# Substitutions in a nanobody designed against a Flavobacterium DUF4296 protein

The target is a DUF4296 domain-containing protein from Flavobacterium, and the sequence may represent just one domain of it. Its site is a largely helical surface that mixes polar, charged and hydrophobic side chains.

Target sequence: MKTIMSFLFVLVLSISSYAQEKNITPQNKLQADIKNGTVTLYVLSGIVSSATPADKGFLEKYNVKYHDFGCVIPENIDYYREYNLLVLQYLKKKFGTKWEKDVRKNILGSKEWKTKK

Starting nanobody: QVQLVESGGGSVQAGGSLRLSCAASGTTDFILLYGWFRQAPGKEREGVAALYKGTGSTYYADSVKGRFTVSLDNAKNTVYLQMNSLKPEDTALYYCAAMTLNLGDDDDNLFAWYWGQGTQVTVSA

Computed backbone of the complex, before any changes:
């Protein structure tokens, strides 16, 4: 169910962060995550992890972490794809392009980012 | 600096169709999202449809889902709202909106919103 234009506040103790995020638009989530220091790039890696040696330095330099859905496709995958693309726009605005060599290549939205920005 | 100009509003009987257009100009390369909003007399402005430029994904309010379609002609920087099976409750002033990345250094103000002047849609019973 898409609820991008309506906000419902779900008071659920941190059992599932992405269930809470279904009631907020990608852009509003990013604005809140910047304020809270919780900016996240979402990954759907399947069976084999896509973690890289650069991940620790990426977190330290840019204050961006990863969340990997693994093999479980989220209900609204396009929500996370759009959120990720907004994060990349934010990184480009704030840090230029030097982060691109360190970011995982298979985050949701990487195809769209590479073909046009 | 984005300017938005809506057109295509008018009067139609219930069951009819209208197509709204919104031409964007200015710094359109920075647009991340187009939206359609509406405000009926005595009601608050509500979101109707959105199109994210990065993914091409579209989203709709439940009240219009299946009846309205948002689309973008990227070459013309023009977003459309195709409105089918119109109902009297769709009567409202319809606004086009665009969200851009704010070019300033203010992390508290990452996005900027631009609005058209609105186009009236009136649906008679």
């Amino acid at each position: 169910m898409k609820t991008i234009m309506s906000f419902l506040f779900v008071l659920v103790l941190s059992i599932s962060s992405y269930a809470q995020e279904k009631n907020i638009t990608p852009q509003n989530k990013l604005q809140a995550d910047i304020k809270n220091g919780t900016v996240t790039l979402y990954v759907l890696s399947g069976i084999v992890s896509s973690a890289t040696p650069a991940d620790k330095g990426f977190l330290e330099k840019y204050n961006v972490k990863y969340h990997d859905f693994g093999c479980v496709i989220p209900e609204n995958i396009d929500y996370y794809r759009e959120y990720n693309l907004l994060v990349l726009q934010y990184l480009k605005k704030k840090f230029g392009t030097k982060w691109e060599k360190d970011v995982r290549k298979n985050i949701l939205g990487s195809k769209e980012w590479k073909t046009k920005k | 600096q984005v300017q938005l100009v809506e057109s295509g509003g008018g009067s139609v009987q219930a069951g009819g169709s209208l197509r709204l257009s919104c031409a964007a100009s200015g710094t359109t390369d920075f647009i991340l999202l187009y939206g359609w909003f509406r405000q009926a007399p005595g009601k608050e402005r509500e979101g109707v449809a959105a199109l994210y430029k990065g993914t091409g994904s579209t989203y709709y309010a439940d009240s219009v889902k299946g009846r309205f379609t948002v689309s973008l002609d990227n070459a013309k920087n023009t977003v459309y709202l195709q409105m089918n099976s119109l109902k009297p409750e769709d009567t409202a002033l319809y606004y086009c909106a665009a969200m851009t990345l704010n070019l300033g250094d203010d992390d508290d103000n990452l996005f900027a919103w631009y609005w058209g002047q609105g186009t009236q849609v009136t649906v008679s019973a």

Numbering runs sequentially along each chain and follows no antibody scheme. Initially, the nanobody's three binding loops (CDR1 to CDR3) meet two stretches of the target, Pro26 to Ile34 and Arg81 to Lys94. Every structure and binding change here is a computational prediction, unconfirmed by measurement.

Each step makes substitutions in the incumbent, the best nanobody so far, and is judged against it.

## Step 1

Problem: What does D107V/F111Y, in CDR3, do to the starting complex?

Solution: The pair is predicted to stabilize the complex and becomes the incumbent. Binder Asp107 forms a salt bridge with target Lys94; valine gives this up but extends its packing from Ile34 to Gln31 and Lys35. Binder Tyr111 keeps phenylalanine's contact with target Gln27, adds a hydrogen bond to its backbone and reaches Gln31. Either substitution could be responsible.

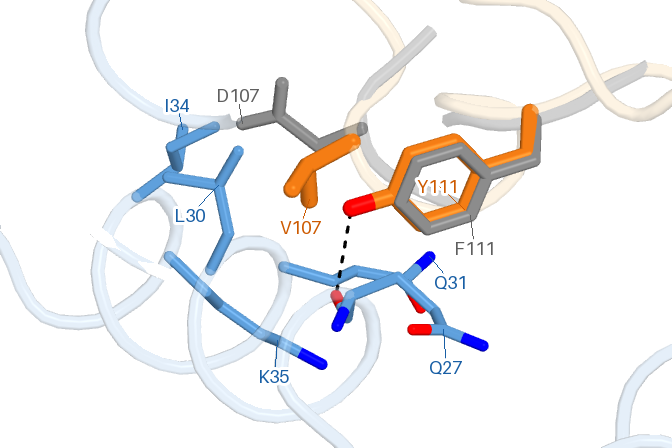
D107V/F111Y beside target Gln27, Gln31, Ile34 and Lys35, with old side chains in gray (overlaid on the new pose), new ones in orange and target residues in blue. In every panel, a dashed line is a polar contact in that particular model; the text goes by what most predictions agree on, which may be fewer bonds.

## Step 2

Problem: Does S57G, which removes a CDR2 side chain, matter?

Solution: Predicted stability is essentially unchanged, so the incumbent stays. Serine and glycine alike only graze target Glu82, suggesting there is little to lose. The pose shifts, and binder Tyr59 comes to rest against Glu82 without evident benefit.

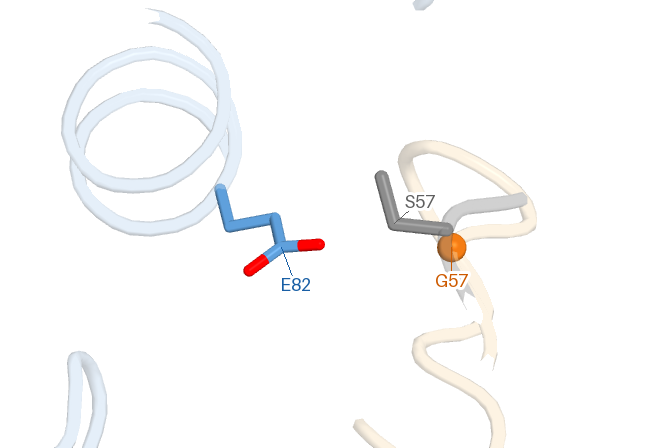
S57G near target Glu82.

## Step 3

Problem: How does N102D/Y111F, in CDR3, compare with the incumbent?

Solution: It is predicted to destabilize the complex and is dropped. Binder Asn102 only brushes target Lys93, and aspartate finds no lasting partner. Without its hydroxyl, binder residue 111 loses the hydrogen bond to the target's Gln27 backbone and the contact with Gln31. That loss is a plausible cause, though the pose also moves and neither substitution is isolated.

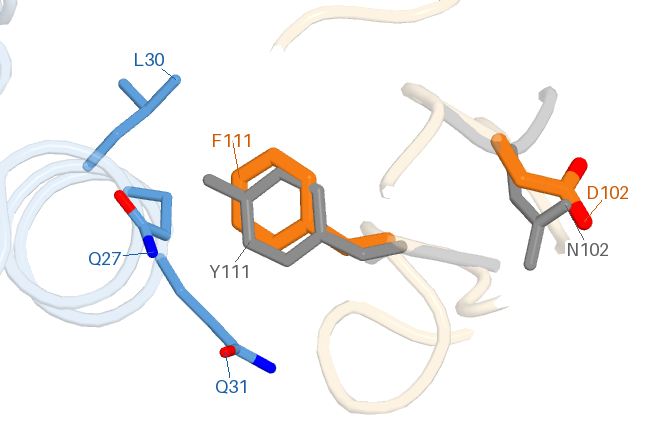
N102D/Y111F, with target Gln27, Leu30 and Gln31.

## Step 4

Problem: What follows from N102E alone?

Solution: This substitution is predicted to stabilize the complex and is carried forward. The contacts do not explain why: glutamate, like asparagine, merely skims target Lys93, and in the shifted pose binder Asp108 loses a salt bridge to target Lys35. Longer-range attraction to the nearby lysines is conceivable, but the similarly charged Asp102 brought no overall gain in its pairing.

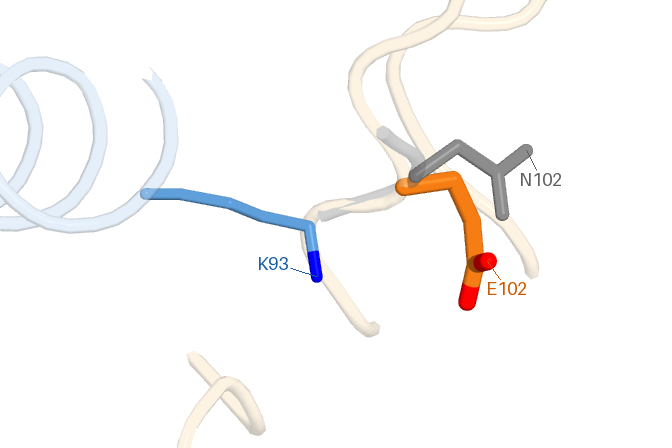
N102E near target Lys93.

## Step 5

Problem: What is the effect of G54S/V107D, spanning CDR2 and CDR3?

Solution: The pair is predicted to destabilize the complex strongly, and the incumbent stands. Binder Gly54 lies loosely beside the target, whereas serine presses on target Leu85, and neighboring binder Thr55 loses its packing on target Arg81. Binder Asp107 retains target Lys35 but gives up valine's packing on Gln31 and Ile34 and the backbone hydrogen bond to Gln31. Crowding in CDR2 and poorer packing in CDR3 may both contribute.

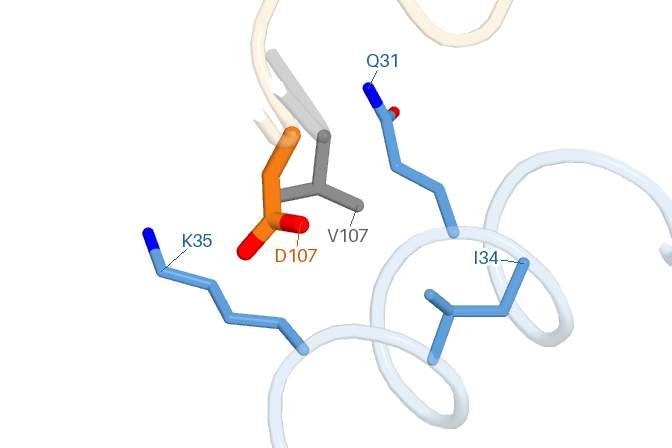
V107D beside target Gln31, Ile34 and Lys35.

## Step 6

Problem: How does the complex respond to L32F/Y52F, in CDR1 and CDR2?

Solution: The prediction is that it is destabilized, so neither substitution stays. Binder Leu32 sits on target Leu86 and Gln89; the larger phenylalanine trades Gln89 for Gln27. Binder Phe52 still covers target Pro26 and Glu82, but loses tyrosine's hydrogen bond and packing with Gln27. New hydrogen bonds from binder Ser57 and Tyr59 to target Glu82 in the shifted pose apparently do not compensate.

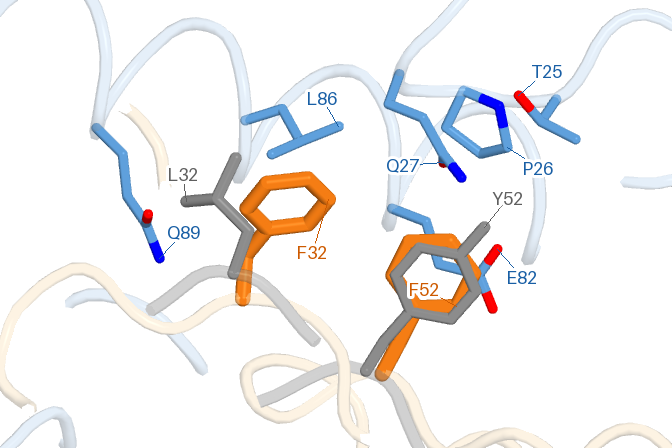
L32F/Y52F among target Pro26, Gln27, Glu82, Leu86 and Gln89.

## Step 7

Problem: What happens with Y59F/L103T, in CDR2 and CDR3?

Solution: Together they are predicted to stabilize the complex, giving a new incumbent. Binder Tyr59 lies against Tyr18 in a target loop, and phenylalanine adds Ser17. As the pose shifts, binder Tyr52 and Ser57 also engage Tyr18. The smaller binder Thr103 surrenders leucine's packing on target Tyr90, Lys93 and Lys94, while binder Gly104 gains a backbone hydrogen bond to Lys94. The gain may come from this reseating as a whole.

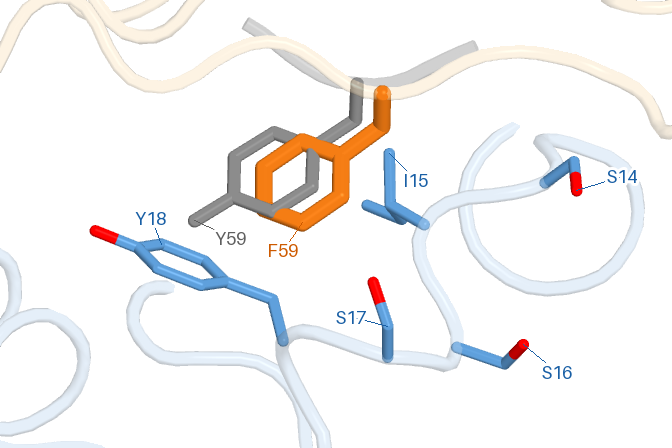
Y59F against the target loop from Ser14 to Tyr18.

## Step 8

Problem: Does T28I/G104Y, in CDR1 and CDR3, alter stability?

Solution: The predicted effect is about neutral, and the incumbent is retained. Binder residue 28 has no persistent target contact as threonine or isoleucine. Binder Tyr104 lays its ring against target Tyr90, Lys93 and Lys94, but glycine's backbone hydrogen bond to Lys94 disappears, as does the salt bridge from binder Asp105. New packing and lost polar contacts seem to cancel.

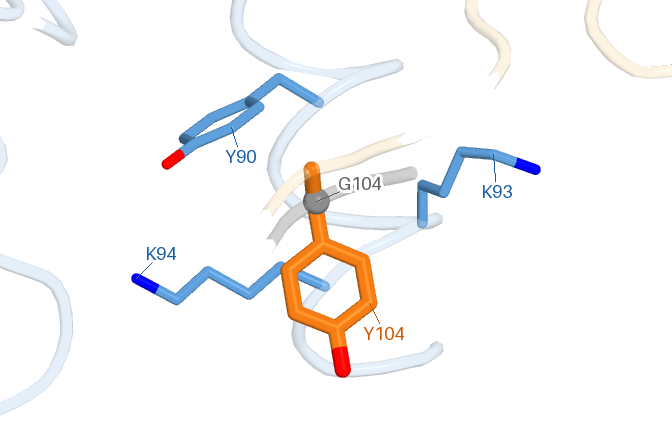
G104Y beside target Tyr90, Lys93 and Lys94.

## Step 9

Problem: What does V107D do by itself?

Solution: It is predicted to destabilize the complex, so valine stays. Binder Val107 packs against target Gln31, Ile34 and Lys35 and hydrogen-bonds to Gln31 through its backbone; aspartate keeps only a glancing contact with Gln31. Binder Gly104 and Asp105 also let go of target Lys94. This isolated substitution suggests that the patch suits a small hydrophobic group better than a carboxylate, in agreement with steps 1 and 5.

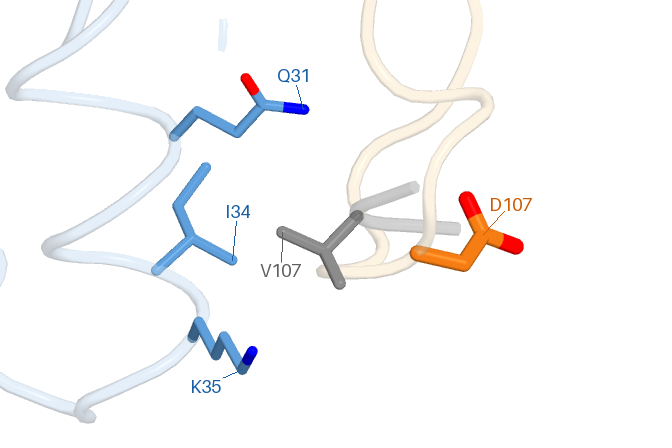
V107D, with target Gln31, Ile34 and Lys35.

## Step 10

Problem: How does F30R/K53W, in CDR1 and CDR2, fare?

Solution: A large destabilization is predicted, and the pair is discarded. Binder Phe30 rests on target Gln89, Lys92 and Lys93, while arginine makes no steady contact, perhaps repelled by the lysines. Binder Lys53 hardly reaches target Lys116, whereas tryptophan packs against it and forms a backbone hydrogen bond. Losing the Phe30 ring is the more visible cost, but tryptophan could share the blame.

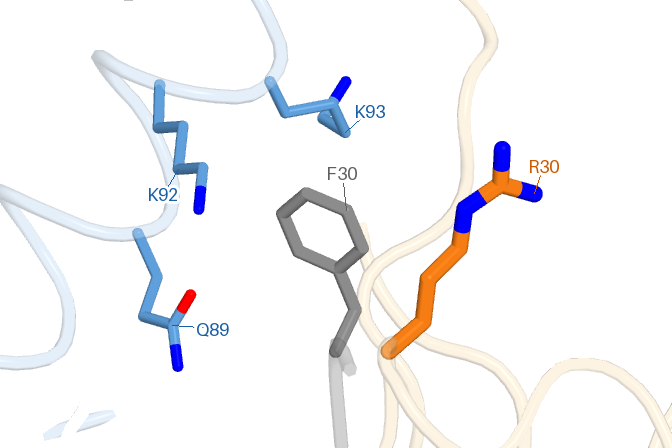
F30R near target Gln89, Lys92 and Lys93.

## Step 11

Problem: What comes of L32G/L101F, in CDR1 and CDR3?

Solution: These substitutions are predicted to destabilize the complex severely and are not kept. In the incumbent, binder Leu32 covers target Leu86 and Gln89, and binder Leu101 covers Gln89, Tyr90 and Lys93. The variant cannot be placed reliably on the target, so its contacts are unknown. Glycine might leave a cavity, or phenylalanine might be too bulky.

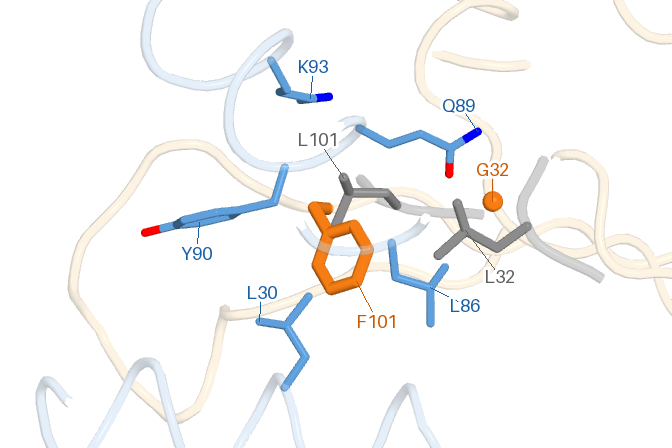
L32G/L101F, with target Leu86, Gln89, Tyr90 and Lys93.

## Step 12

Problem: What is the result of Y52D/G54A, both in CDR2?

Solution: The complex is predicted to be greatly destabilized, leaving the incumbent in place. Binder Tyr52 spans target Tyr18, Pro26, Gln27 and Glu82; aspartate abandons that packing and puts a negative charge near Glu82. Binder Ala54 meets target Leu85, as serine did. The pose shifts, and binder Thr55 loses its hydrogen bonding to target Glu82. Repulsion and the missing ring are likely causes, possibly with crowding at position 54.

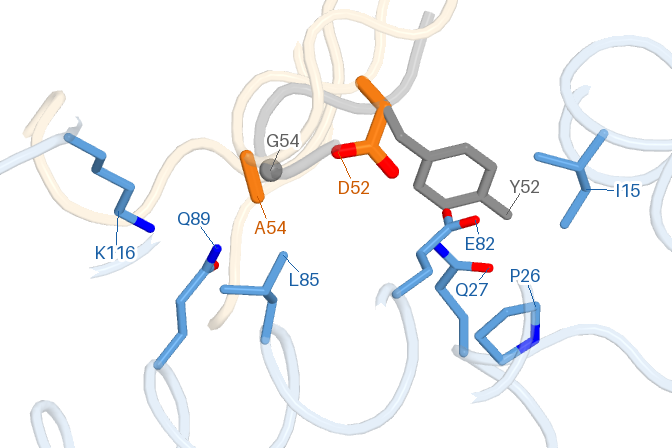
Y52D/G54A among target Pro26, Gln27, Glu82 and Leu85.

## Step 13

Problem: How does F59Y/T103F, in CDR2 and CDR3, affect the complex?

Solution: It is predicted to destabilize it and is set aside. In a shifted pose, binder Tyr59 leaves target Ser17 and Tyr18 for Ile15 and Ser16, and hydrogen-bonds to Glu82. Binder Phe103 packs on target Lys93 and Lys94, where threonine only grazed Lys93. However, binder Tyr52 loses target Tyr18, and binder Thr55 and Gly104 lose backbone hydrogen bonds, apparently undoing much of the arrangement from step 7.

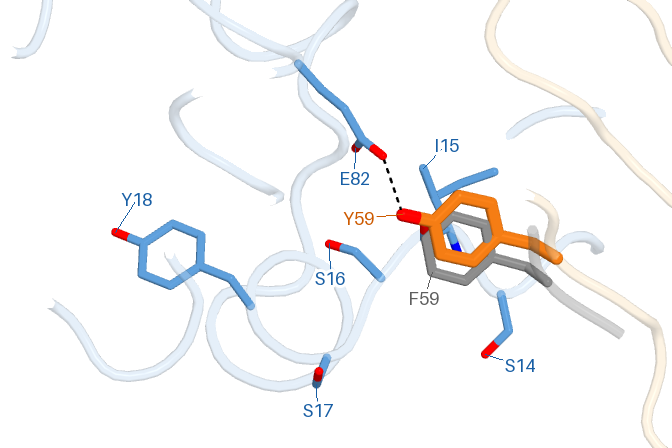
F59Y with target Ser14 to Tyr18 and Glu82.

## Step 14

Problem: What does S57N/G104Y, in CDR2 and CDR3, change?

Solution: Stability is predicted to stay about level, so the incumbent holds. Binder Asn57 preserves serine's hydrogen bond to target Tyr18. Binder Tyr104 again packs on target Tyr90, Lys93 and Lys94, while the Gly104 hydrogen bond and Asp105 salt bridge to Lys94 are lost. As in step 8, this looks like an even exchange.

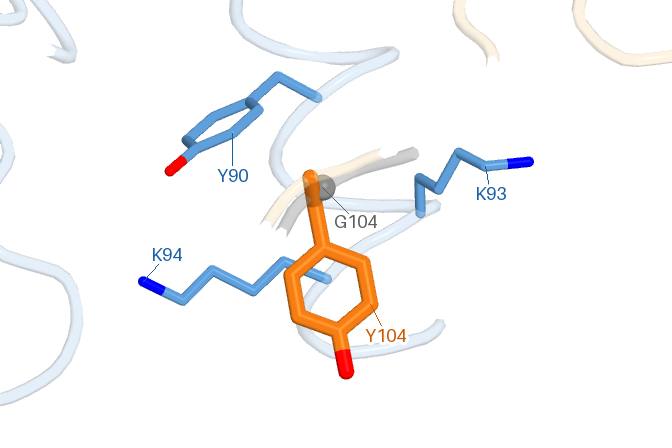
G104Y, with target Tyr90, Lys93 and Lys94.

## Step 15

Problem: Where does L32E/F59Y, in CDR1 and CDR2, leave the design?

Solution: The pair is predicted to destabilize the complex sharply and is not adopted. Binder Glu32 keeps leucine's contacts with target Leu86 and Gln89 and adds a salt bridge to Lys116, but placing a charge against Leu86 probably costs hydration. The pose moves, binder Tyr59 lacks any stable contact, and binder Tyr52 and Ser57 release target Tyr18. Either substitution may contribute.

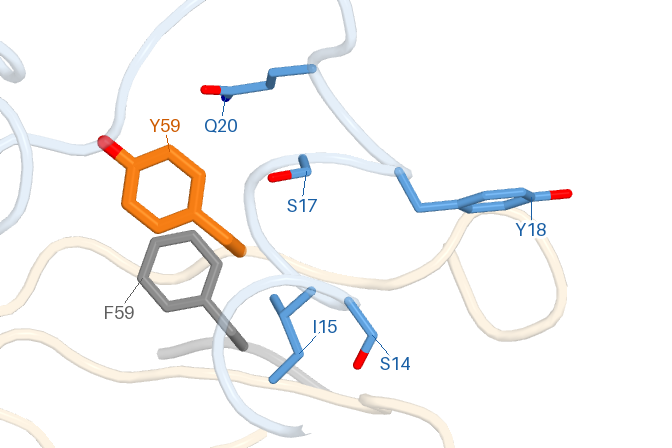
F59Y near target Ser14, Ile15, Ser17 and Tyr18.

## Step 16

Problem: What is the outcome of F30M/N109F, in CDR1 and CDR3?

Solution: It is predicted to destabilize the complex heavily, and the incumbent remains. Binder Phe30 packs on target Gln89, Lys92 and Lys93, while binder Asn109 has no regular target partner. No trustworthy pose emerges for the variant, so contacts cannot explain the result. Flexible methionine may replace the ring poorly, or Phe109 may disturb CDR3.

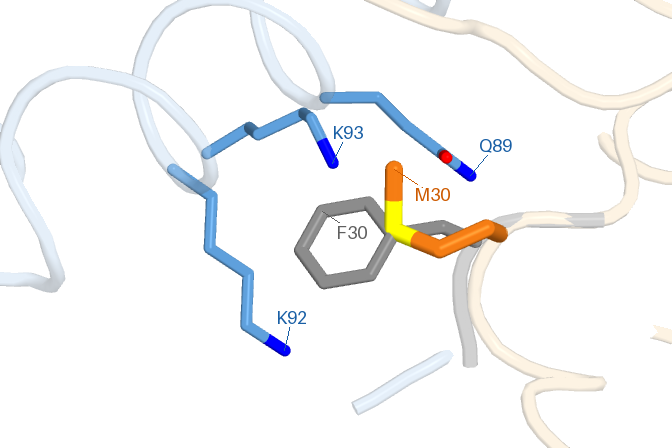
F30M, with target Gln89, Lys92 and Lys93.

## The resulting design

The best design is the incumbent from step 7, carrying Y59F/N102E/L103T/D107V/F111Y. Its complex is predicted to be far more stable than the starting one, and its interface is modelled with confidence.

Final nanobody: QVQLVESGGGSVQAGGSLRLSCAASGTTDFILLYGWFRQAPGKEREGVAALYKGTGSTFYADSVKGRFTVSLDNAKNTVYLQMNSLKPEDTALYYCAAMTLETGDDVDNLYAWYWGQGTQVTVSA

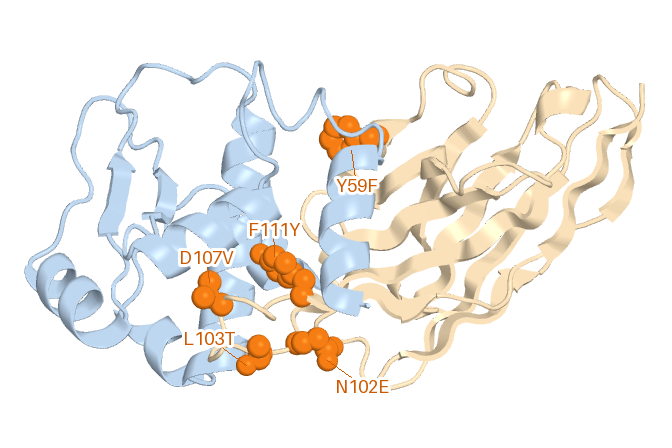
The whole final complex, with the target in pale blue, the binder in pale orange and side chains that differ from the start as orange spheres.

## What this target wants from a binder

The clearest evidence comes from single substitutions: the predictions favor valine over aspartate at binder position 107, against target Gln31, Ile34 and Lys35, and glutamate over asparagine at 102, for reasons that remain unclear.

The other preferences rest on paired substitutions and modelled contacts. Along the target's Leu86 to Lys93 stretch, the predictions favor an aromatic ring at binder position 30 and medium aliphatic side chains, Leu32 and Leu101. Target Gln27 suits rings that can also hydrogen-bond, binder Tyr52 and Tyr111. Binder Thr55 supplies hydrogen bonds to target Glu82 and Tyr18, and binder Phe59 packs on the Tyr18 loop. Small residues are favored at binder positions 54 (glycine) and 103 (threonine), while 28, 57 and 104 appear tolerant of the replacements tried.

The predictions disfavor designs that place an acid against target Glu82, Leu86 or Ile34, put arginine beside Lys92 and Lys93, or remove the ring at binder position 30 or 52. A new salt bridge or extra packing does not by itself improve predicted stability when established contacts are lost in return.